Reshaping a nanobody against a ribonuclease P protein

An isoleucine, oily between a glutamate and a histidine, sits on a strand of the ribonuclease P protein component from a Patescibacteria bacterium. That protein is our target, and the binder is a 121-residue nanobody. Every structure and outcome here is computed, and none is measured.

The target sequence: MLKKINIIRLKKEFEEIRTRGEIHQSPIFGLVTLDIRSEGESRFGFVISKKISKKAVVRNKIRRLLAESVRVNLKNIKKGYLVLFLVKKEIIGMKFGEVETEVKRMFERMGIKKQEKRLGVEG

The starting nanobody: QVQLVESGGGSVQAGGSLRLSCAASGYTSNIFSIAWFRQAPGKGDERVAVIIPDYDIMNYADSVKGRFTISQDNAKNTVYLQMNSLKPEDTALYYCASTSFDRGGDEYTNWGQGTQVTVSS

Folding the sequences together gives this model.
């Protein structure tokens, strides 16, 4: 489960990303990203429209899959971003591994993934 | 399955205003986003504004921020681009395009024919 520090919770944060964010598309979701140029933790939001499913249990499952995909990759993500996931119907029925793969691919494409340093080879 | 028809283009003097309309028909409940693009002579396409109607999310290119406003009328399945303080460099063929909730792969799958906007000095 993502910690509160990594969740978009404030109306102001939603307004900022809603009006200033960059929109990116993947087959299973849209992503809206905003670099708030802060040293603070990146914050994430997950929006699943009732158009995706009228069943709350389905929408909650999707939310948990996305949140878990972010959580397990959090140390590899740059700080100072707001990131909003806008779900598409193609995600329905997908398993965690499939969702995580797409999340990681999109984070890399959008430049919000930290550049990996290999094994502390400086020393 | 989604058809997009633009209207509202025309000629205006610099400093003037125009409102473009993008009327959607067909399987409109499946539309995820609608964007306005423009193609100026000798330039590639520029995405000037995007709306994601279900989430009321809007984004603008830096070149048009503060001057252009994208909006929607859900009852008419129409997205508008209000263009204020127009400049000669806004002269272009303006298109709308859509993405869908259930389409994987391509970013924009439905395109309108375009409407010409000409801004004279």
């Amino acid at each position: 489960m993502l910690k509160k520090i990594n969740i978009i919770r404030l109306k102001k944060e939603f307004e900022e990303i809603r009006t200033r964010g960059e929109i990116h598309q993947s087959p299973i979701f849209g992503l809206v990203t905003l670099d708030i140029r802060s040293e603070g933790e990146s914050r994430f939001g997950f929006v699943i429209s009732k158009k995706i499913s009228k069943k709350a249990v389905v929408r909650n499952k999707i939310r948990r899959l996305l949140a878990e995909s972010v959580r397990v990759n959090l140390k590899n993500i740059k700080k100072g971003y707001l990131v909003l996931f806008l779900v598409k119907k193609e995600i329905i029925g997908m398993k965690f591994g499939e969702v995580e793969t797409e999340v990681k691919r999109m984070f890399e494409r959008m430049g919000i993934k930290k550049q990996e340093k290999r094994l502390g080879v400086e020393g | 399955q989604v058809q997009l028809v633009e209207s509202g283009g025309g000629s205006v003097q610099a400093g003037g205003s125009l409102r473009l309309s993008c009327a959607a028909s067909g399987y409109t409940s499946n539309i995820f986003s609608i964007a306005w693009f423009r193609q100026a002579p000798g330039k590639g396409d520029e995405r000037v504004a995007v709306i994601i109607p279900d989430y009321d999310i809007m984004n603008y290119a830096d070149s048009v921020k503060g001057r252009f406003t994208i909006s929607q009328d859900n009852a008419k399945n129409t997205v508008y681009l209000q263009m204020n303080s127009l400049k000669p460099e806004d002269t272009a063929l303006y298109y709308c395009a859509s993405t869908s909730f259930d389409r994987g792969g391509d970013e924009y799958t439905n395109w309108g024919q375009g409407t010409q906007v000409t801004v004279s000095s």

Numbering runs sequentially along each chain, without an antibody scheme. The isoleucine is the target's I23, which joins V32 and L86 on a nonpolar stretch of sheet, with the basic R18, K51 and K88 around it. Each candidate changes the best nanobody so far, called the parent, and is compared with it.

Q: What does D54P do in CDR2?

A: The predicted effect is negative. The binder's D54 forms a salt bridge with the target's K51, and with proline the complex can't be placed reliably. Losing the charge and constraining the backbone could both contribute.

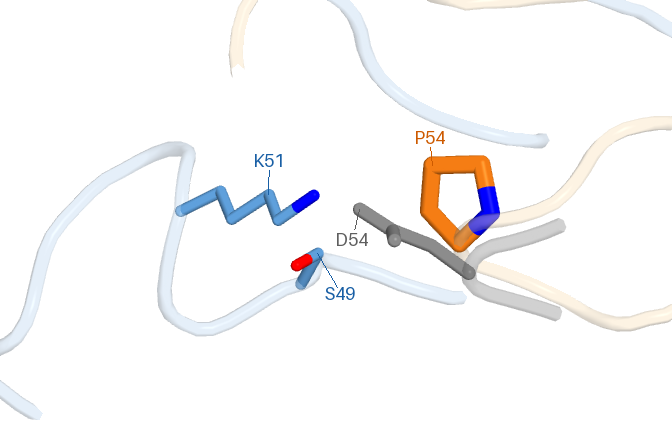
D54P beside target S49 and K51, with the old side chain in gray, the new one in orange and target residues in blue. Dashes in these pictures mark polar contacts in a single prediction; a bond that most other predictions lack is treated as absent in the text.

Q: How about S29A/G104D, in CDR1 and CDR3?

A: This candidate scores below the parent. The backbone of binder S29 hydrogen-bonds to target K51, which alanine only grazes. Binder G104 brushes target P27, while aspartate finds no consistent partner. Either change could be responsible.

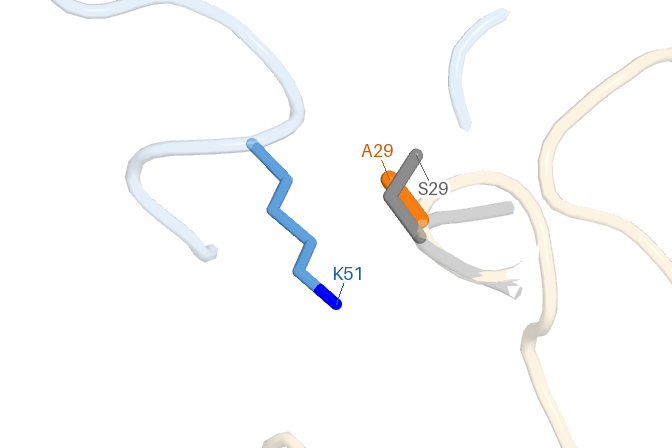
S29A with target K51.

Q: Does S33N in CDR1 make a difference?

A: The score is about level, so the parent stays. Serine and asparagine both make only glancing contact with target Q25. Elsewhere, binder I52 loses touch with target L86 and binder M58 loses its backbone bond to target R18, at no clear overall cost.

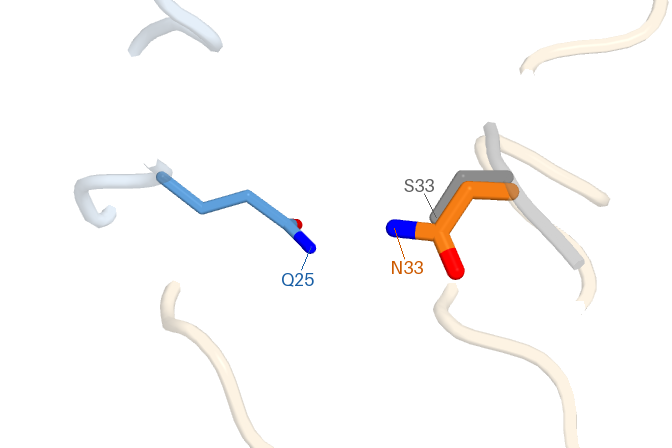
S33N with target Q25.

Q: What happens with V50N/G104S, in CDR2 and CDR3?

A: Predicted binding is weaker. Binder V50 rests against target I23, G104 skims target P27, and the candidate has no dependable pose. A polar amide is plausibly a poor partner for isoleucine, but the two changes can't be separated.

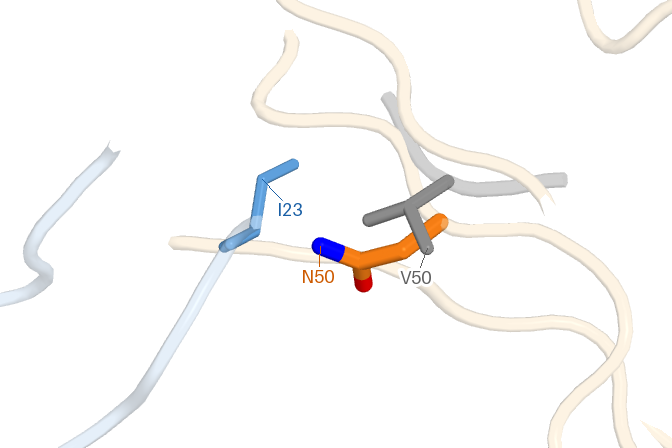
V50N with target I23.

Q: And Y55V/S100H, in CDR2 and CDR3?

A: The pair scores above the parent and replaces it. Binder Y55 lies against target V47, S49 and L86 and hydrogen-bonds to the S49 backbone; the smaller valine keeps only the nonpolar contact with L86. Histidine, like the serine before it, just grazes target K88.

Elsewhere, binder T99 gains a hydrogen bond and close contact with target Q25, and binder D106 gains a salt bridge to target R109. A better-seated CDR3 may explain the gain, though neither change can take the credit alone.

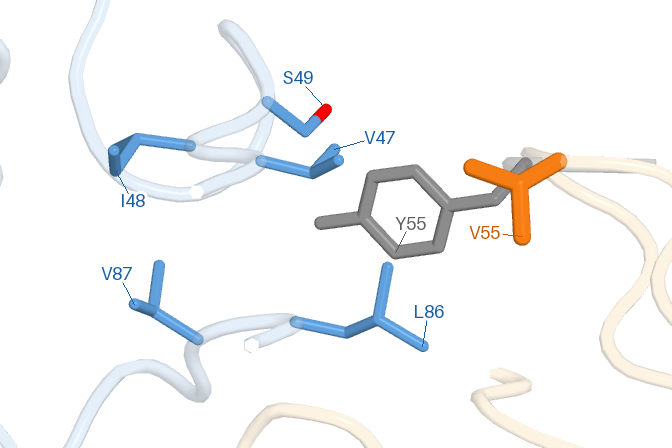
Y55V among target V47, I48, S49, L86 and V87.

Q: What does D102S do in CDR3?

A: Its predicted effect is negative. In this parent, binder D102 lightly touches target K89, and serine lightly touches K89 and E90. The aspartate may offer some attraction to the lysine here, but such faint contacts settle little.

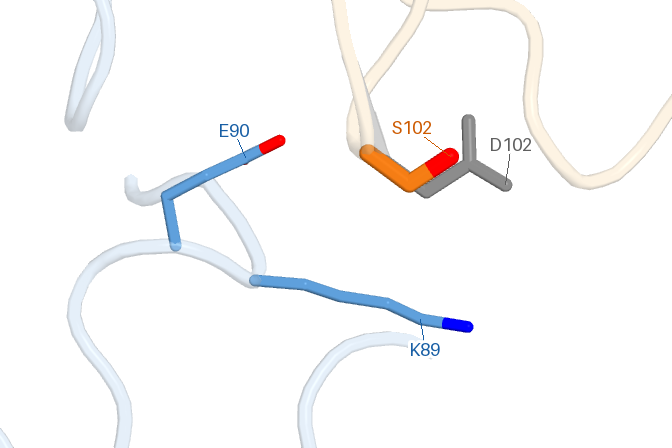
D102S with target K89 and E90.

Q: What about G105K, further along CDR3?

A: Predicted binding is much weaker. Binder G105 hydrogen-bonds through its backbone to target K88, and the lysine version yields no trustworthy pose. The loop may need glycine's small size or flexibility, and a positive charge near K88 is unlikely to help.

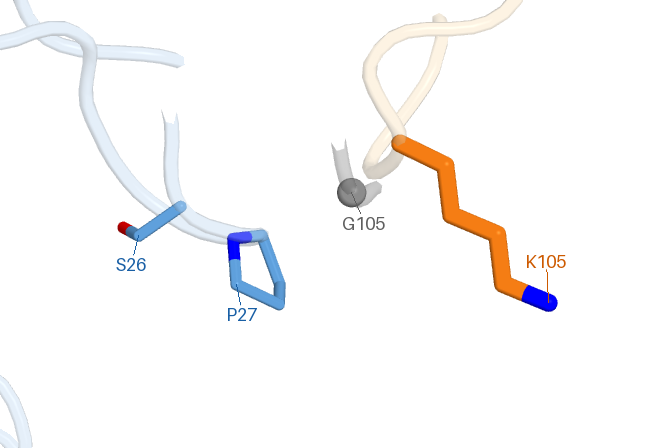
G105K with target S26 and P27.

Q: How does S29Y fare in CDR1?

A: It roughly ties with the parent and isn't kept. Tyrosine preserves the backbone hydrogen bond to target K51 and also leans against that lysine. Binder N59 picks up target E22, while binder D106 gains contact with target S26 but loses its salt bridge to R109. The gains and the loss may cancel.

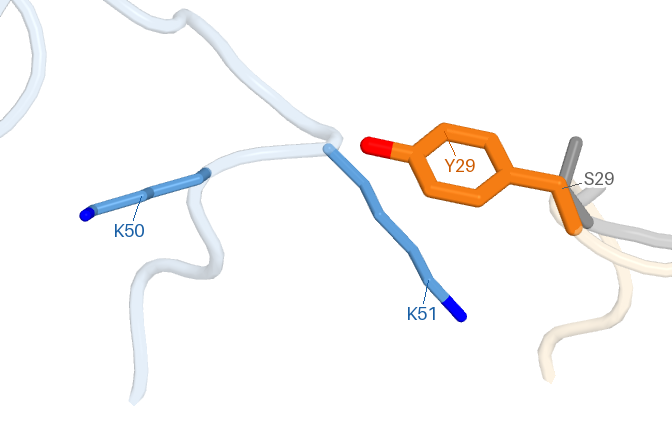
S29Y with target K50 and K51.

Q: What comes of I57S in CDR2?

A: It scores far below the parent. Binder I57 nestles against target R18, I23 and V32, and with serine the pose becomes uncertain. A small polar side chain probably leaves this largely nonpolar spot unfilled.

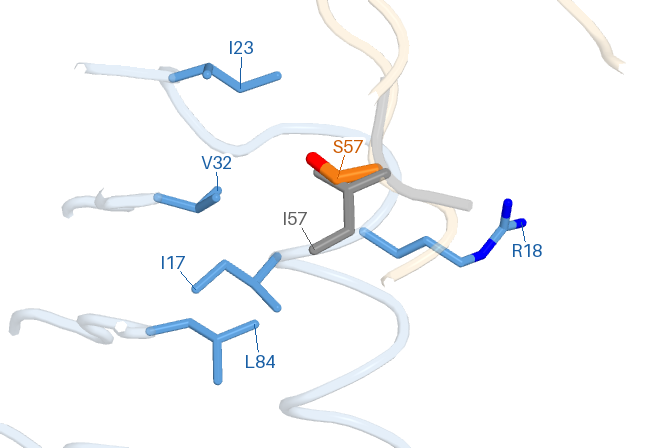
I57S laid onto the parent's pose, with target I17, R18, I23, V32 and L84.

Q: And F32M in CDR1?

A: The predicted effect is strongly negative. The ring of binder F32 sits against target Q25, G30, L86 and K88, whereas the methionine candidate has no reliable placement. Methionine is also hydrophobic, so the broad, rigid shape of the ring likely matters.

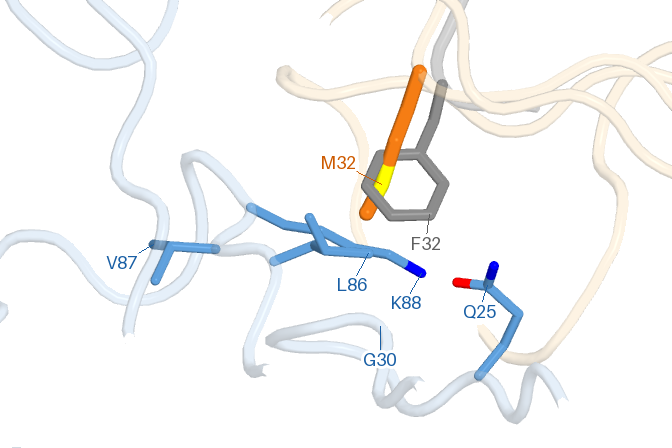
F32M among target Q25, G30, L86, V87 and K88.

Q: What does G105L do in CDR3?

A: Predicted binding is again much weaker. The parent's glycine makes its backbone bond to target K88, but leucine, like lysine, leaves the pose in doubt. Since leucine is uncharged, bulk or lost backbone freedom is the likelier common explanation.

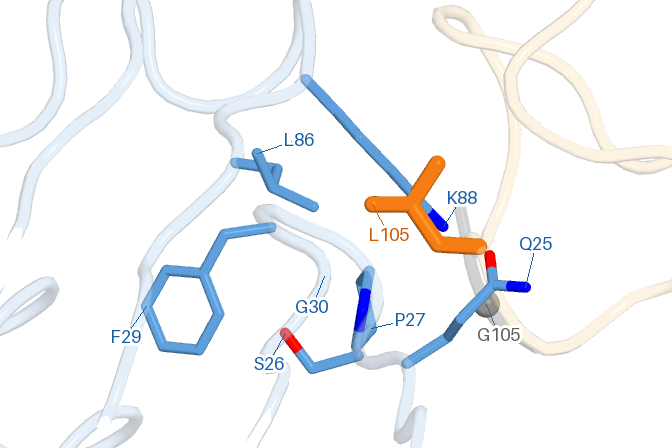
G105L laid onto the parent's pose, with target Q25, S26, P27, F29, G30, L86 and K88.

Q: How about F101E in CDR3?

A: Predicted binding is stronger, and this becomes the parent. Binder F101 lies against the target's K51 and I52 and shares a backbone bond with K89. Glutamate instead settles against target K88 and hydrogen-bonds to it through the backbone. An acid may suit these lysine-rich surroundings, though no salt bridge is seen.

The wider interface shifts too. Binder F32 gains target I23 but loses K88, binder I57 gains target L86, and binder M58 gains target T19. Binder S33 gives up a hydrogen bond to target Q25, and binder D54 no longer presses against target K51. Closer seating on the nonpolar sheet may be part of the benefit.

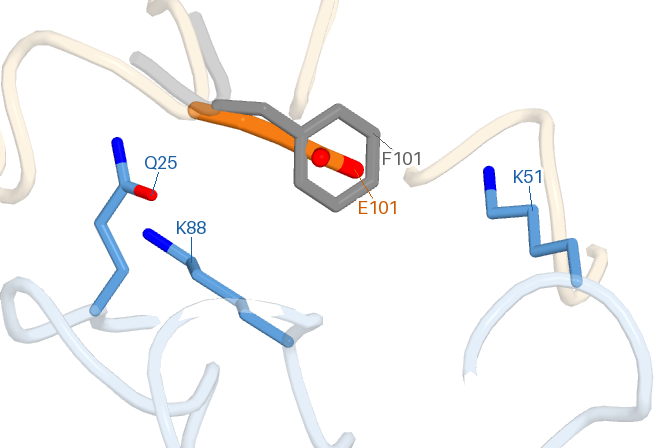
F101E with target Q25, K51 and K88, the old binder laid onto the new pose.

Q: What happens with N59S in CDR2?

A: The candidate scores far below the parent. Serine keeps the asparagine's hydrogen bond to the backbone of target G21, while its close contact moves from G21 to I23. Binder F32, M58 and H100 lose their links to target I23, T19 and Q25 respectively, and binder S29, F32 and S33 regain links to target K51, K88 and Q25. This reshuffle doesn't readily explain so large a drop.

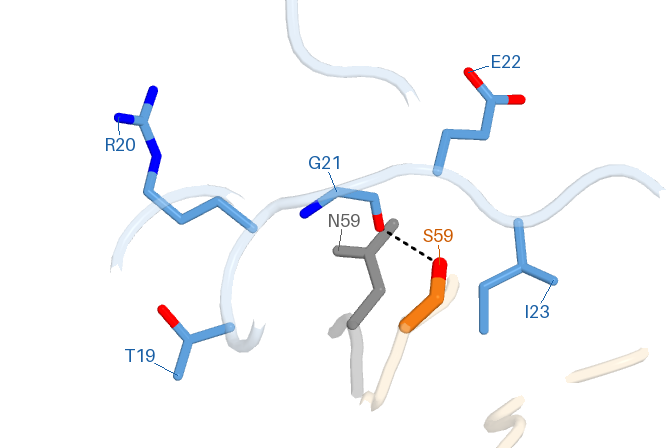
N59S along target T19, R20, G21, E22 and I23.

Q: What about I57L/G104R, in CDR2 and CDR3?

A: The predicted effect is strongly negative. In the parent, binder I57 meets target R18, I23, V32 and L86, and binder G104 shares a backbone bond with target S26. The candidate can't be positioned with confidence. Leucine's different branching, arginine's bulk and charge, or both could be the cause.

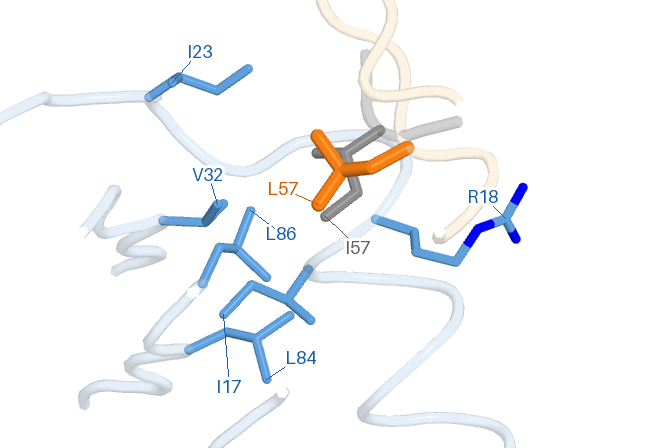
I57L among target I17, R18, I23, V32, L84 and L86.

Q: How does V50I fare in CDR2?

A: Predicted binding is weaker. Isoleucine contacts target I23 just as valine does, but binder M58 loses target T19. The extra carbon may nudge the loop out of its preferred position.

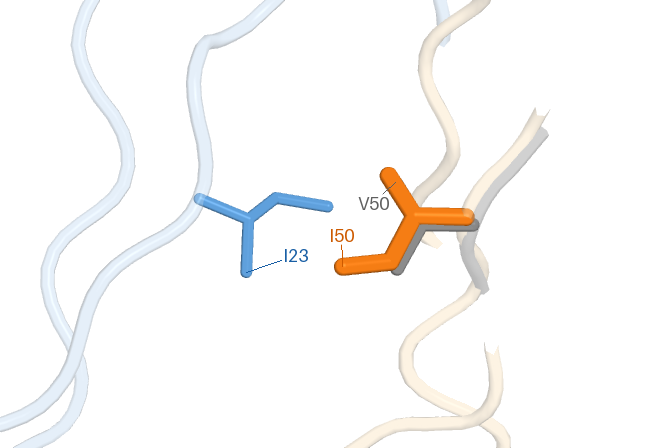
V50I with target I23.

Q: What does D102S do in the current parent?

A: This time the predicted effect is positive, and the change is kept. Binder D102 now has no stable partner, serine brushes target P27 and E90, and binder F32 recovers contact with target K88.

The only difference from the earlier attempt is F101E. With that glutamate next door, the aspartate may be a surplus charge, awkward near target E90. The same change can hurt or help depending on its neighbors.

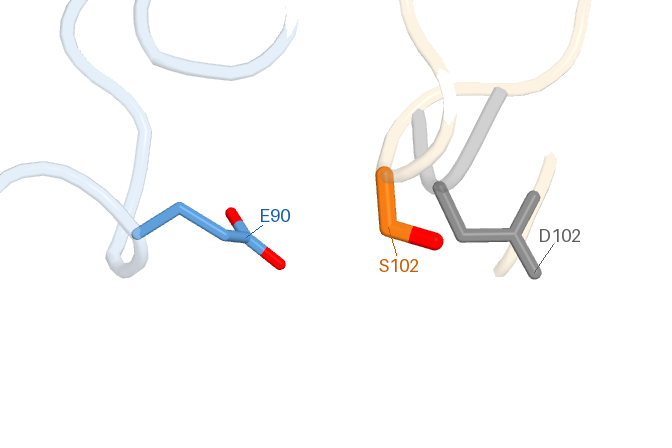
D102S with target E90.

Q: And I57Y in CDR2?

A: It scores far below the parent. Isoleucine fits among target R18, I23, V32 and L86, while tyrosine gives no credible pose. Taken with the serine result, this suggests a spot that needs nonpolar bulk of a particular size and shape.

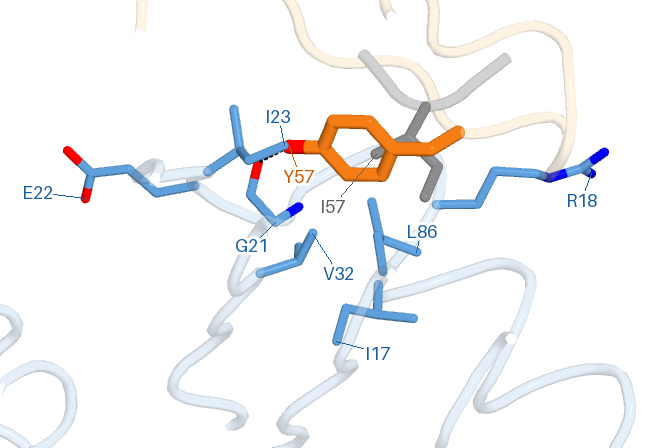
I57Y among target I17, R18, G21, E22, I23, V32 and L86.

The best design overall carries Y55V/S100H/F101E/D102S. Its predicted binding is much stronger than the starting nanobody's, and its modelled interface is confident.

The final sequence: QVQLVESGGGSVQAGGSLRLSCAASGYTSNIFSIAWFRQAPGKGDERVAVIIPDVDIMNYADSVKGRFTISQDNAKNTVYLQMNSLKPEDTALYYCASTHESRGGDEYTNWGQGTQVTVSS

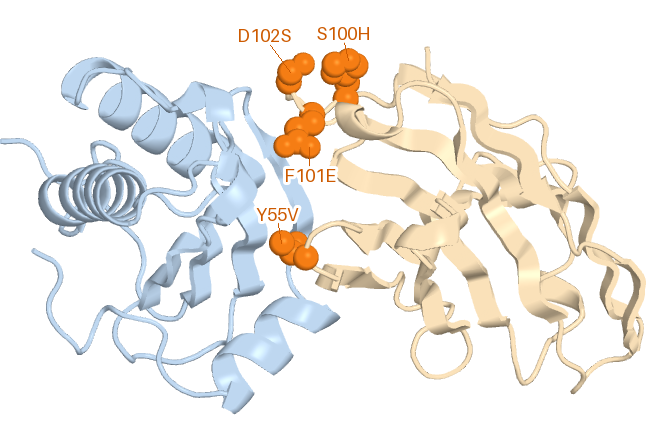
The final complex, with the target in pale blue, the binder in pale orange and the side chains that differ from the start as orange spheres.

So what does this target want? The predictions favor a closely fitted nonpolar center over the target's I23, V32 and L86. On the binder, that means an aromatic ring at F32, isoleucine at I57 and compact valine at V50, with I52 and V55 completing the patch.

Polar contacts surround that center. Binder D56 and M58 hold target R18, with D56 adding a salt bridge, and binder N59 bonds to target G21, where asparagine is much preferred to serine. In CDR3, H100 and G105 make backbone bonds to target Q25, E101 lies against target K88, and D106 engages target H24, Q25 and R109. The predictions favor glycine at binder position 105 and glutamate at 101, with serine at 102 once that glutamate is present.

On the binder, they argue against bulky side chains at 105, serine or tyrosine at 57, methionine at 32, isoleucine at 50 and proline at 54. Binder positions 29 and 33 look more forgiving, although the single changes tried there bring no predicted gain.